# Side-chain replacements in an antibody Fv against a PEP-utilising enzyme mobile domain

The target was a PEP-utilising enzyme mobile domain-containing protein from a Roizmanbacteria bacterium, possibly a single domain of it.

Target sequence: MAIILKGTPASLGVATGKVKILHNPSEIHKVNKGDILVTEMTDPLYMHAIRKAGGIITNIGGVLCHAAIVAREFKIPCIVGTINATTVLKDEQLVSMDATKGEIQDG

Starting Fv: VH: QVQLKESGPGLVAPSQSLSITCTVSGLSSTVSAFNWVRQPPGKGLEWLGMILNTGDQLYNSTLKSRLSISKDNSKSQIFLKMNSLQTIDDARYYCVRVSVDDISNGYWGQGTLVTVSA VL: QAVVTQESALTTSPGETVTLTCRSSTGAVAIGMSANWVQEKPDHLFTGLIGATSSRFPGVPARFSGSLIGDKAALTITGAQTEDEAIYFCALDGPNGVVFGGGTKLTVL

Co-folded model of the target and the binder:
């Protein structure tokens, strides 16, 4: 019900899934198809996780960041610039993200 | 090696439209964003907008009503059109490529000078 | 309408470490913006240095590093060289696109 995080819409759409928090590229295999990828930022080493993700959330980024550009290319809902998504969200937490509004909710 | 070259009219009369072409050469990744940036004489840089491989466009909100960015993939060209030019639009205009395939992006053209004068 | 602020000028010497900073009027770097750093040399030669706050462009010397320091983005040159004399622009990438700072003129004496 309540919005728990806000950020910049980077690739429109909605997604619901389990949060997988990645602290570095060695963890990309944590992400299963449809999971919500949550990380500080992405770079090319994250591509295997990105291609599986049902949604992407980053702490840092704007409209030209790697996550934003790649998410639009692959049509994955994406919210960037949330500041602290990696500390506010928990692994395996079920969330709904509305990347059209830049909003994340529990459940 | 990616190279960007801007080509524009040089001199434009007030209230007229500006058209600038960025010609891209060299091999590059397929996932890129192309940006337009300008620098007025003696001043800093101003981002104008961008176009993605998908054709999606984003514009500087203060200039959006006067700008149009487009591309022609068959000619490897990116276009900037700006309407209703005034002397405040005097600047060197740059095409800037951002690529996500090789984290290292930020290739800048040499820019083309545009002067708005009667 | 964010304003991005940089030092107008800094002076350093060969071999010294110098840090240039970049702050948004909206607190932008601390609120999730991504910082980029661009070098301008004569005549209008722009070279990207740092993207995504800390990622070096290939071919950029390792003495250039990017970071966050408090609510500011920072470009640090460790062991400055005479060819580093240039104007350095910060660009903050955020929700409304990219905003450039006014540039820092770095003099290396």
């Amino acid at each position: 019900m309540a919005i728990i995080l806000k950020g910049t819409p980077a690739s429109l759409g909605v997604a619901t899934g389990k949060v997988k928090i990645l602290h570095n590229p060695s963890e990309i295999h944590k992400v299963n198809k449809g999971d919500i990828l949550v990380t500080e930022m992405t770079d090319p080493l994250y591509m295997h996780a990105i291609r599986k993700a049902g949604g992407i959330i980053t702490n840092i980024g704007g409209v030209l960041c790697h996550a934003a550009i790649v998410a639009r290319e692959f049509k994955i809902p994406c919210i960037v610039g949330t500041i602290n998504a990696t500390t506010v969200l928990k692994d395996e937490q079920l969330v709904s993200m509305d990347a059209t509004k830049g909003e994340i909710q529990d459940g | 090696q990616v190279q960007l070259k801007e080509s524009g009219p040089g001199l434009v009369a007030p209230s007229q439209s500006l058209s600038i072409t960025c010609t891209v050469s060299g091999l590059s990744s397929t996932v890129s964003a192309f940006n337009w940036v300008r620098q007025p004489p003696g001043k800093g840089l101003e981002w104008l907008g961008m176009i993605l491989n998908t054709g999606d466009q984003l514009y500087n909100s203060t200039l959006k009503s006067r700008l149009s960015i487009s591309k022609d993939n068959s000619k490897s060209q990116i276009f900037l059109k700006m309407n209703s030019l005034q002397t405040i639009d005097d600047a060197r205009y740059y095409c800037v490529r951002v690529s996500v395939d090789d984290i290292s992006n930020g290739y800048w053209g040499q820019g083309t000078l545009v002067t708005v004068s009667a | 309408q964010a304003v991005v602020t940089q030092e107008s000028a800094l002076t350093t010497s060969p071999g010294e470490t110098v840090t240039l900073t970049c702050r948004s009027s909206t607190g932008a770097v601390a609120i999730g913006m991504s910082a980029n750093w661009v070098q301008e040399k004569p005549d209008h030669l722009f070279t990207g240095l740092i993207g995504a706050t800390s990622s070096r462009f290939p071919g950029v010397p390792a003495r250039f590093s990017g970071s966050l320091i408090g609510d500011k983005a920072a470009l640090t040159i460790t062991g400055a060289q005479t060819e580093d004399e240039a104007i350095y622009f910060c660009a903050l990438d955020g929700p409304n696109g990219v905003v450039f700072g006014g540039g820092t003129k770095l003099t290396v004496l």

The site centred on a target loop running from Ile60 to Cys65 and the following helix, which presented His66, Ile69, Val70, Arg72, Glu73 and Phe74. Thr8, Met41, Pro44, Lys75, Gly81 and Ile83 completed it.

Binder residues are marked HC (heavy chain) or LC (light chain) and numbered sequentially along each chain; unmarked residues belong to the target. All structures and binding effects were calculated, and only experiments could confirm them. Each round modified the best design so far, called the baseline.

## 1. HC V100N and LC G97L

HC V100N with LC G97L reduced predicted binding. In CDR-H3, HC Val100 had rested against His66, Ile69 and Val70; asparagine kept Val70 and made a backbone hydrogen bond to His66, but lost Ile69. In CDR-L3, LC Leu97 reached Val63, while LC Asp93 lost its hydrogen bonds to Gly62 and Cys65, and LC Gly94 its bond to Val63. These losses probably outweighed the new packing.

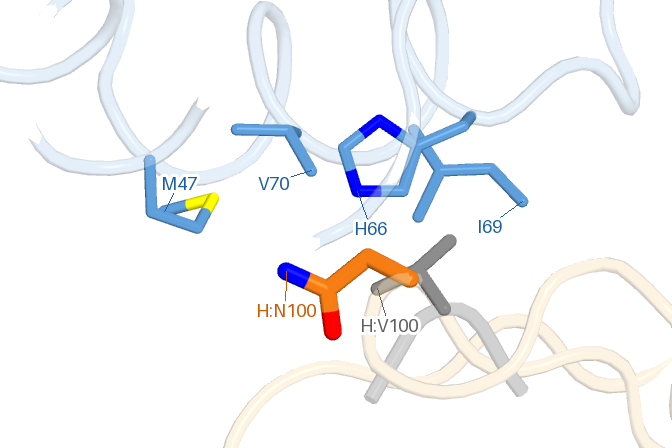
HC V100N beside target His66, Ile69 and Val70, with the old side chain gray, the new one orange and target residues blue. Only one of the repeated predictions is pictured each time, with dashes for its possible hydrogen bonds; the text follows the consensus of the predictions, so the two can differ.

## 2. HC T54V and LC A30L

Predicted binding was unchanged by HC T54V and LC A30L, and the baseline stood. In CDR-H2, valine lay against Glu73 as the similarly shaped threonine had, suggesting that the hydroxyl contributed little. LC position 30, in CDR-L1, made no lasting target contact with either side chain.

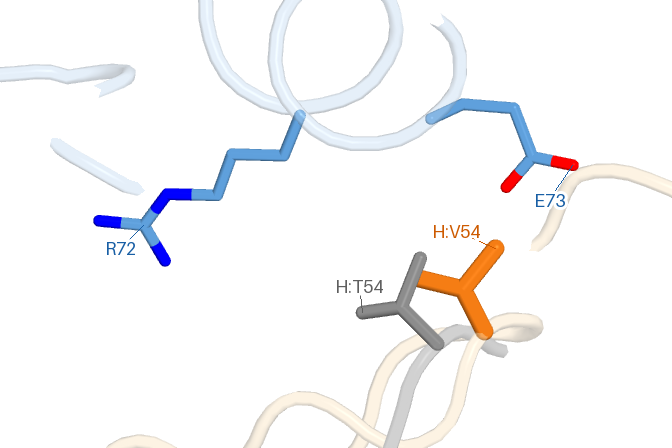
HC V54 after the T54V replacement, with target Arg72 and Glu73.

## 3. LC D93G and LC P95H

LC D93G with LC P95H caused a large predicted loss. LC Asp93 had hydrogen-bonded to the target backbone from Gly62 through Cys65, an arrangement that suits a carboxylate facing amide NH groups, and LC Pro95 had leaned on Thr8. The variant could not be placed reliably on the target. Removal of the carboxylate was a plausible cause, though the proline replacement may have contributed.

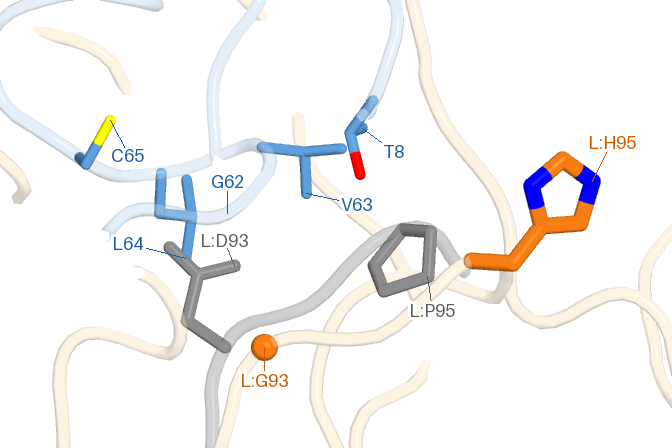
LC D93G and LC P95H superimposed on the earlier design's pose, with target Thr8 and Gly62 to Cys65.

## 4. LC G32S and LC D93L

With LC G32S and LC D93L, predicted binding was sharply reduced. The baseline had a main-chain hydrogen bond between LC Gly32 and Gly61, but the variant gave no dependable binding geometry for comparison. Leucine resembles aspartate in shape, yet its side chain cannot accept hydrogen bonds, which likely left the target loop without its polar partner.

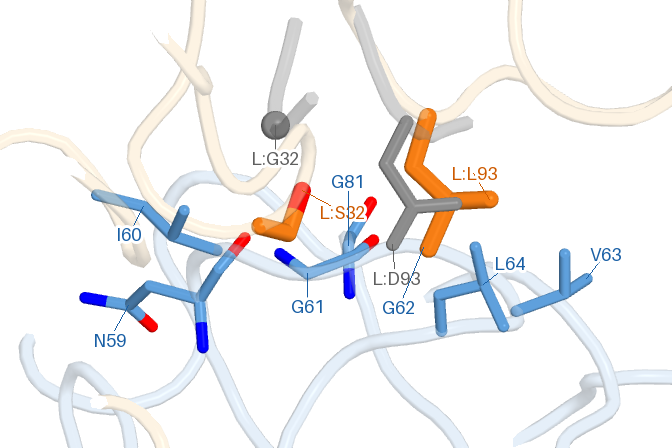
LC D93L and LC G32S overlaid on the earlier design's pose, with target Asn59 to Leu64 and Gly81.

## 5. HC I103G and LC G94I

The pair HC I103G and LC G94I produced a large predicted loss. HC Ile103 had only grazed Asp43 and Pro44, and glycine gave up even that. LC Gly94 had bonded backbone to backbone with Val63, whereas isoleucine scarcely reached it. A branched residue may have distorted CDR-L3 beside LC Asp93, although the two replacements were not separated.

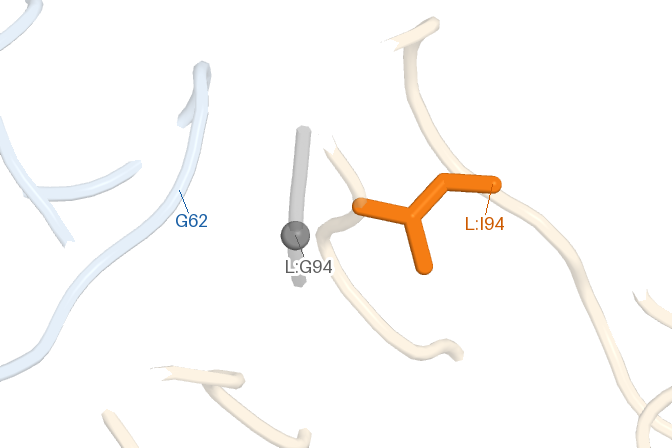
LC G94I next to target Gly62.

## 6. HC V98I and LC V29D

HC V98I and LC V29D improved predicted binding, and both entered the baseline. HC Val98, in CDR-H3, had been at the edge of contact with Leu64 and Ile69. Isoleucine, longer by one carbon, settled against Leu64, plausibly burying that hydrophobic side chain more fully. LC position 29 stayed off the target, so any contribution from it was presumably indirect.

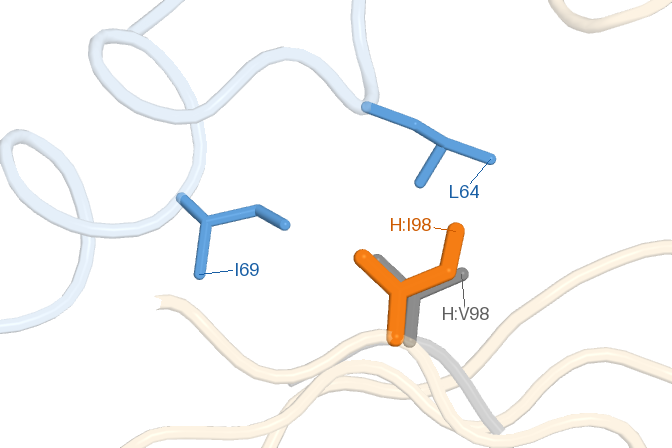
HC V98I with target Leu64 and Ile69.

## 7. HC F34D and LC S34I

HC F34D with LC S34I gave a predicted gain, and both were carried forward. In CDR-L1, LC Ser34 had met only Gly61; isoleucine also reached Met41, Ile60 and Cys65, a nonpolar patch suited to an aliphatic side chain. This may have outweighed the loss of the HC Val100 contact with Val70 and the LC Asp93 bond to Gly62. HC position 34 had no stable target contact before or after, leaving its role unclear.

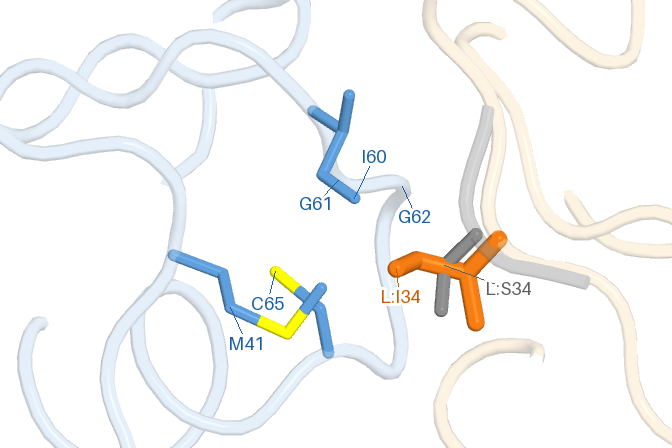
LC S34I among target Met41, Ile60, Gly61 and Cys65.

## 8. HC V100M and LC G94K

Combining HC V100M with LC G94K reduced predicted binding. Methionine retained His66 and Ile69 and added Val70. LC Gly94 only skimmed Gly62 and Val63 in this baseline, whereas lysine formed the backbone bond to Val63, and LC Asp93 regained its bond to Gly62. These added contacts did not explain the loss.

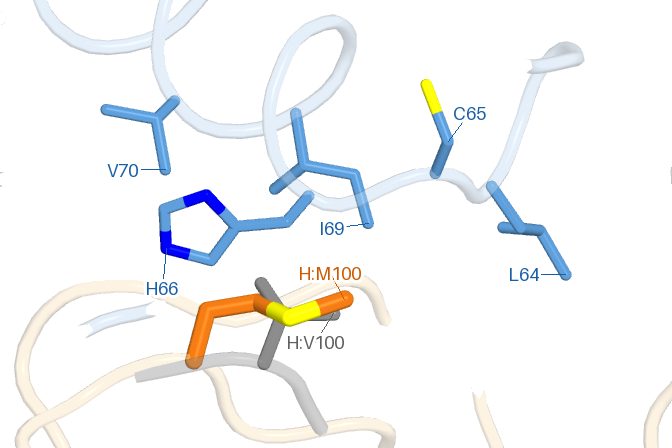
HC V100M near target His66, Ile69 and Val70.

## 9. HC D101T and LC G94D

After HC D101T and LC G94D, predicted binding was greatly reduced. HC position 101 remained marginally in touch with Pro44, while LC Asp94 brushed Val63 and no longer Gly62. Such small shifts hardly accounted for the outcome. One possibility was that losing glycine's flexibility and placing another negative charge beside LC Asp93 unsettled CDR-L3.

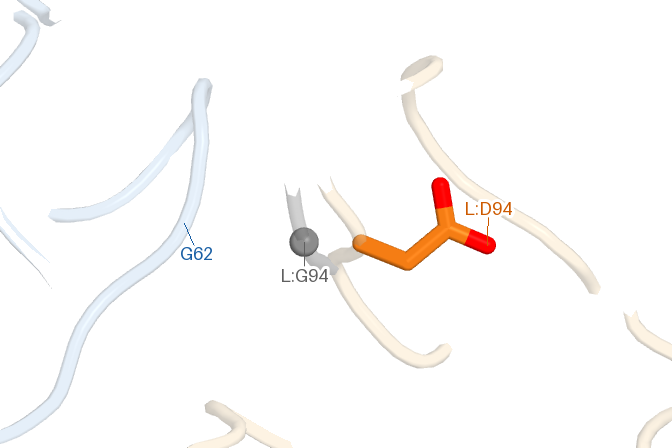
LC G94D beside target Gly62.

## 10. HC S32N and HC T54N

HC S32N and HC T54N yielded a predicted gain and joined the baseline. Where threonine had simply rested on Glu73, HC Asn54 also hydrogen-bonded to the backbone of Arg72 and Glu73, and to Glu73 through its own backbone. An amide can both donate and accept hydrogen bonds, which probably suited this end of the helix.

Elsewhere, HC Asn53 gained a backbone bond to Glu73, framework HC Trp47 met Leu64, and HC Ile103 met His66. HC Leu52 lost Ile69, and HC Asn32 gave up serine's faint contact with the same residue.

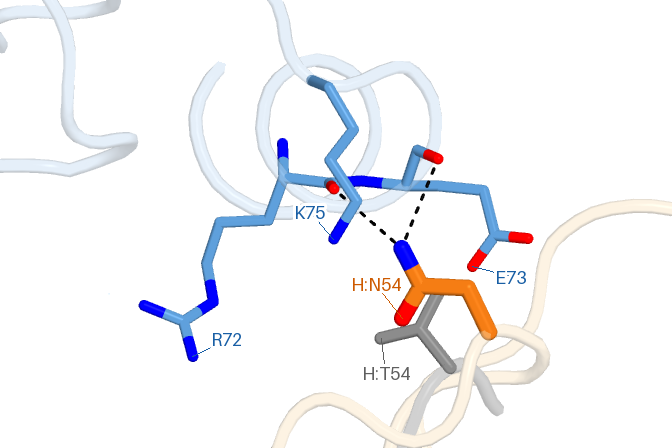
HC T54N with target Arg72, Glu73 and Lys75.

## 11. LC G32N and LC G94I

LC G32N together with LC G94I led to a predicted loss. In this baseline both glycines made main-chain hydrogen bonds, LC Gly32 with Gly61 and LC Gly94 with Val63. Both bonds gave way to glancing contacts, although LC Asp93 recovered its bond to Gly62. The larger side chains may have kept the backbones from approaching closely.

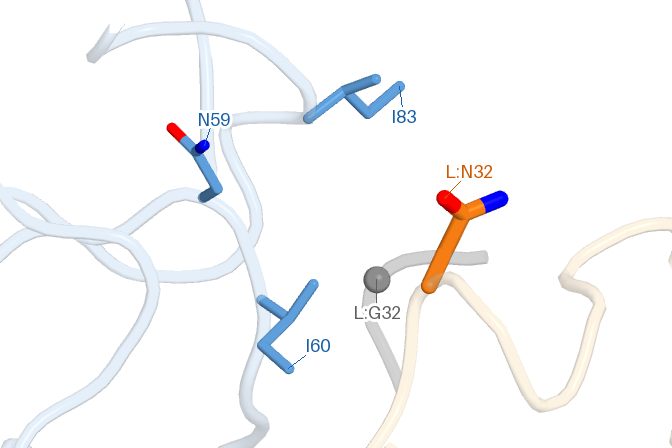
LC G32N near target Asn59, Ile60 and Ile83.

## 12. LC D93Y and LC G97Q

LC D93Y and LC G97Q strongly reduced predicted binding. Tyrosine still touched Leu64 but made none of aspartate's hydrogen bonds to Val63, Leu64 and Cys65, the likeliest source of the loss. LC position 97 remained peripheral to Val63. HC Ile103 left His66, and new contacts from HC Val31 to Val70 and from the HC Val100 backbone to His66 did not compensate.

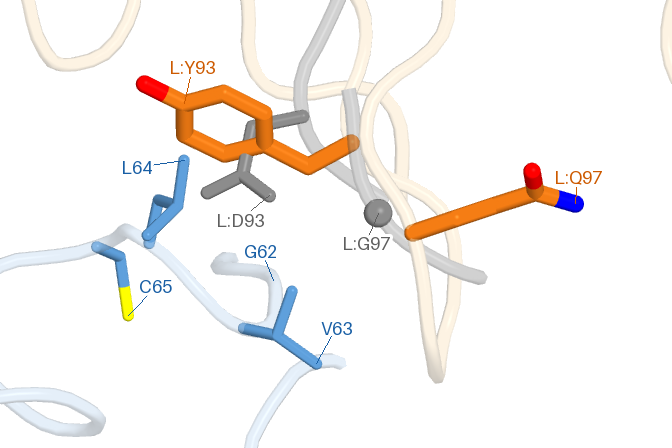
LC D93Y and LC G97Q with target Gly62 to Cys65.

## 13. HC I103F and LC G32S

HC I103F with LC G32S left predicted binding essentially unchanged, and neither was kept. Phenylalanine exchanged His66 for Asp43 and Pro44. LC Ser32 preserved the backbone bond to Gly61 and added contact with Gly81, while LC Asp93 bonded to Gly62 again. This apparent tolerance of serine pointed to LC D93L as the main problem in round 4, albeit on a different baseline.

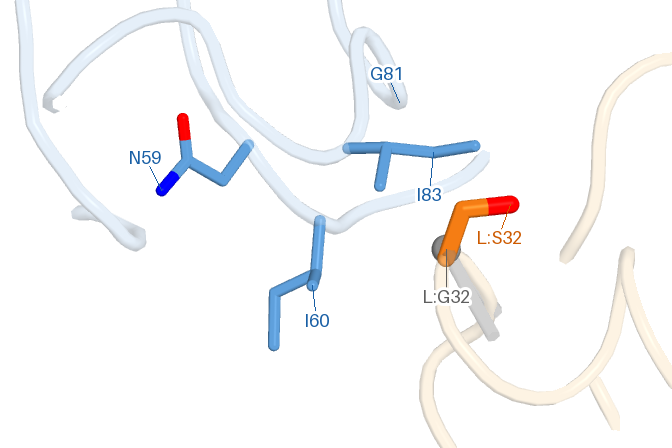
LC G32S with target Asn59, Ile60, Gly81 and Ile83.

## 14. HC N53V and LC P95G

HC N53V and LC P95G made no appreciable difference to predicted binding, so the baseline remained. HC position 53 bonded to Glu73 through its backbone, which valine could also do. LC Gly95 gave up most of proline's contact with Thr8, and HC Ile103 lost His66. Closer packing of HC Ile98 with Leu64, LC Ile34 with Cys65 and LC Asp93 with Val63 may have balanced this.

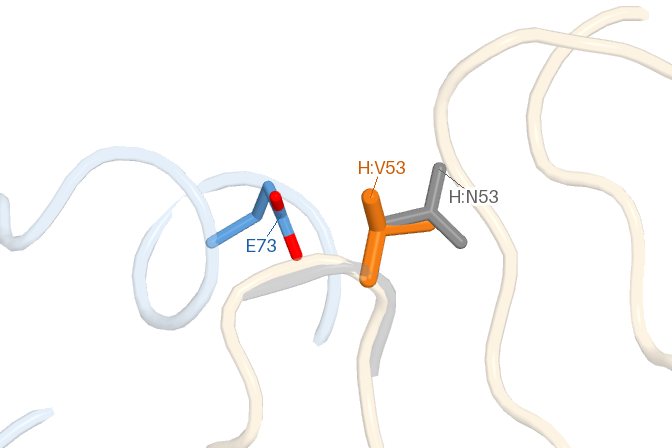
HC N53V beside target Glu73.

## 15. HC N35S and HC V100K

For HC N35S with HC V100K, the result was a predicted loss. HC position 35 stayed on the fringe of Leu64. HC Lys100 hydrogen-bonded to the Leu64 backbone and, through its own backbone, to His66, while trading Val70 for Ile69. HC Met50 and HC Leu52 also gained Ile69, but HC Ile103 lost His66. The cost of burying a charge against this largely nonpolar surface may have exceeded the value of the new contacts.

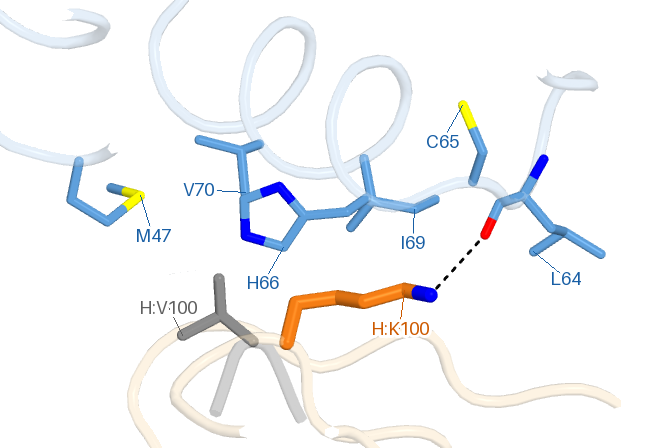
HC V100K with target Leu64, His66, Ile69 and Val70.

## 16. HC N53G and HC D101F

Introducing HC N53G and HC D101F reduced predicted binding. Phenylalanine reached Met47, where aspartate had merely brushed Pro44. However, HC Gly53 lost the bond to Glu73, HC Asn54 lost its bond to that residue's backbone, and HC Ile103 left His66. Since valine had been tolerated at HC position 53, glycine may have made CDR-H2 too flexible.

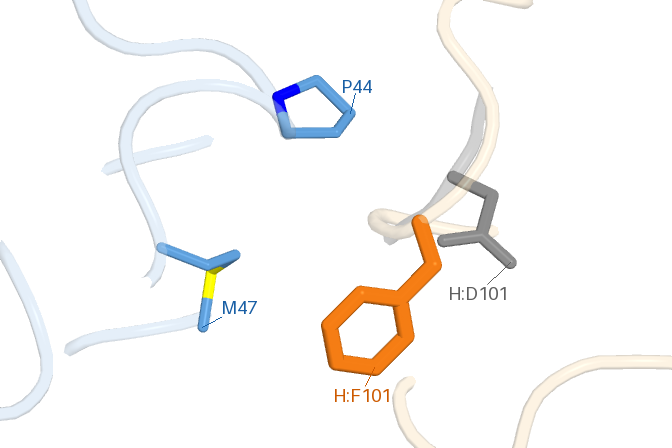
HC D101F near target Pro44 and Met47.

## 17. HC V100I and HC D101E

With HC V100I and HC D101E, predicted binding stayed about level, and the baseline was retained. Isoleucine held Val70 but not His66, and glutamate, like aspartate, only grazed Pro44. Both replacements conserved side-chain character, which probably explained their tolerance.

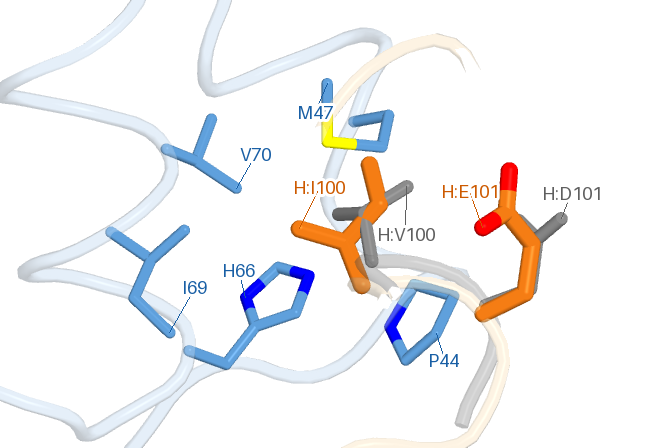
HC V100I and HC D101E with target Pro44, Met47, His66, Ile69 and Val70.

## 18. LC D93N and LC P95W

LC D93N plus LC P95W brought a predicted loss. Asparagine kept the packing against Gly62 and Leu64 and the bonds to Val63 and Leu64, but not the bond to Cys65. Tryptophan lay against Thr8 as proline had. The neutral amide seemed only a partial substitute for the carboxylate, though an effect of the bulky tryptophan could not be excluded.

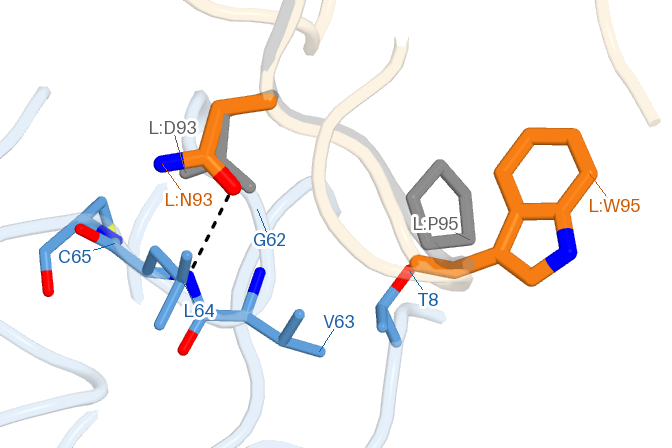
LC D93N and LC P95W with target Thr8 and Gly62 to Cys65.

## Final design and target preferences

The best design emerged from round 10, with a large predicted gain over the start. It carried HC S32N, HC F34D, HC T54N, HC V98I, LC V29D and LC S34I.

Final Fv: VH: QVQLKESGPGLVAPSQSLSITCTVSGLSSTVNADNWVRQPPGKGLEWLGMILNNGDQLYNSTLKSRLSISKDNSKSQIFLKMNSLQTIDDARYYCVRISVDDISNGYWGQGTLVTVSA VL: QAVVTQESALTTSPGETVTLTCRSSTGADAIGMIANWVQEKPDHLFTGLIGATSSRFPGVPARFSGSLIGDKAALTITGAQTEDEAIYFCALDGPNGVVFGGGTKLTVL

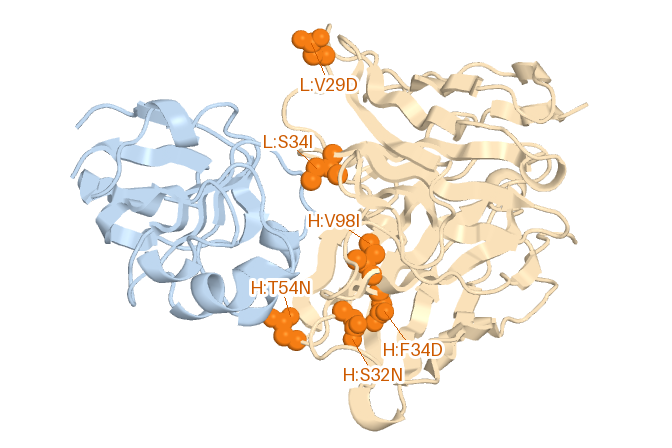
The final complex, with the target pale blue, the binder pale orange and side chains that differ from the start as orange spheres.

The predictions favored a binder that gripped the backbone of the Gly61 to Cys65 loop, with aspartate at LC position 93, glycine at LC position 94 and glycine or serine at LC position 32. Nonpolar side chains surrounded this polar centre: HC Trp47, HC Met50 and LC Val98 against Leu64, and HC Leu58 against Val63. Isoleucines at HC position 98 and LC position 34 accompanied predicted gains, although their packing varied between models. Along the helix, the predictions favored valine or isoleucine at HC position 100 and asparagine at HC position 54.

They disfavored designs that replaced LC Asp93 or LC Gly94, put a polar or charged residue at HC position 100, or placed glycine at HC position 53. Because every replacement was made as part of a pair, these single-position preferences remained inferences.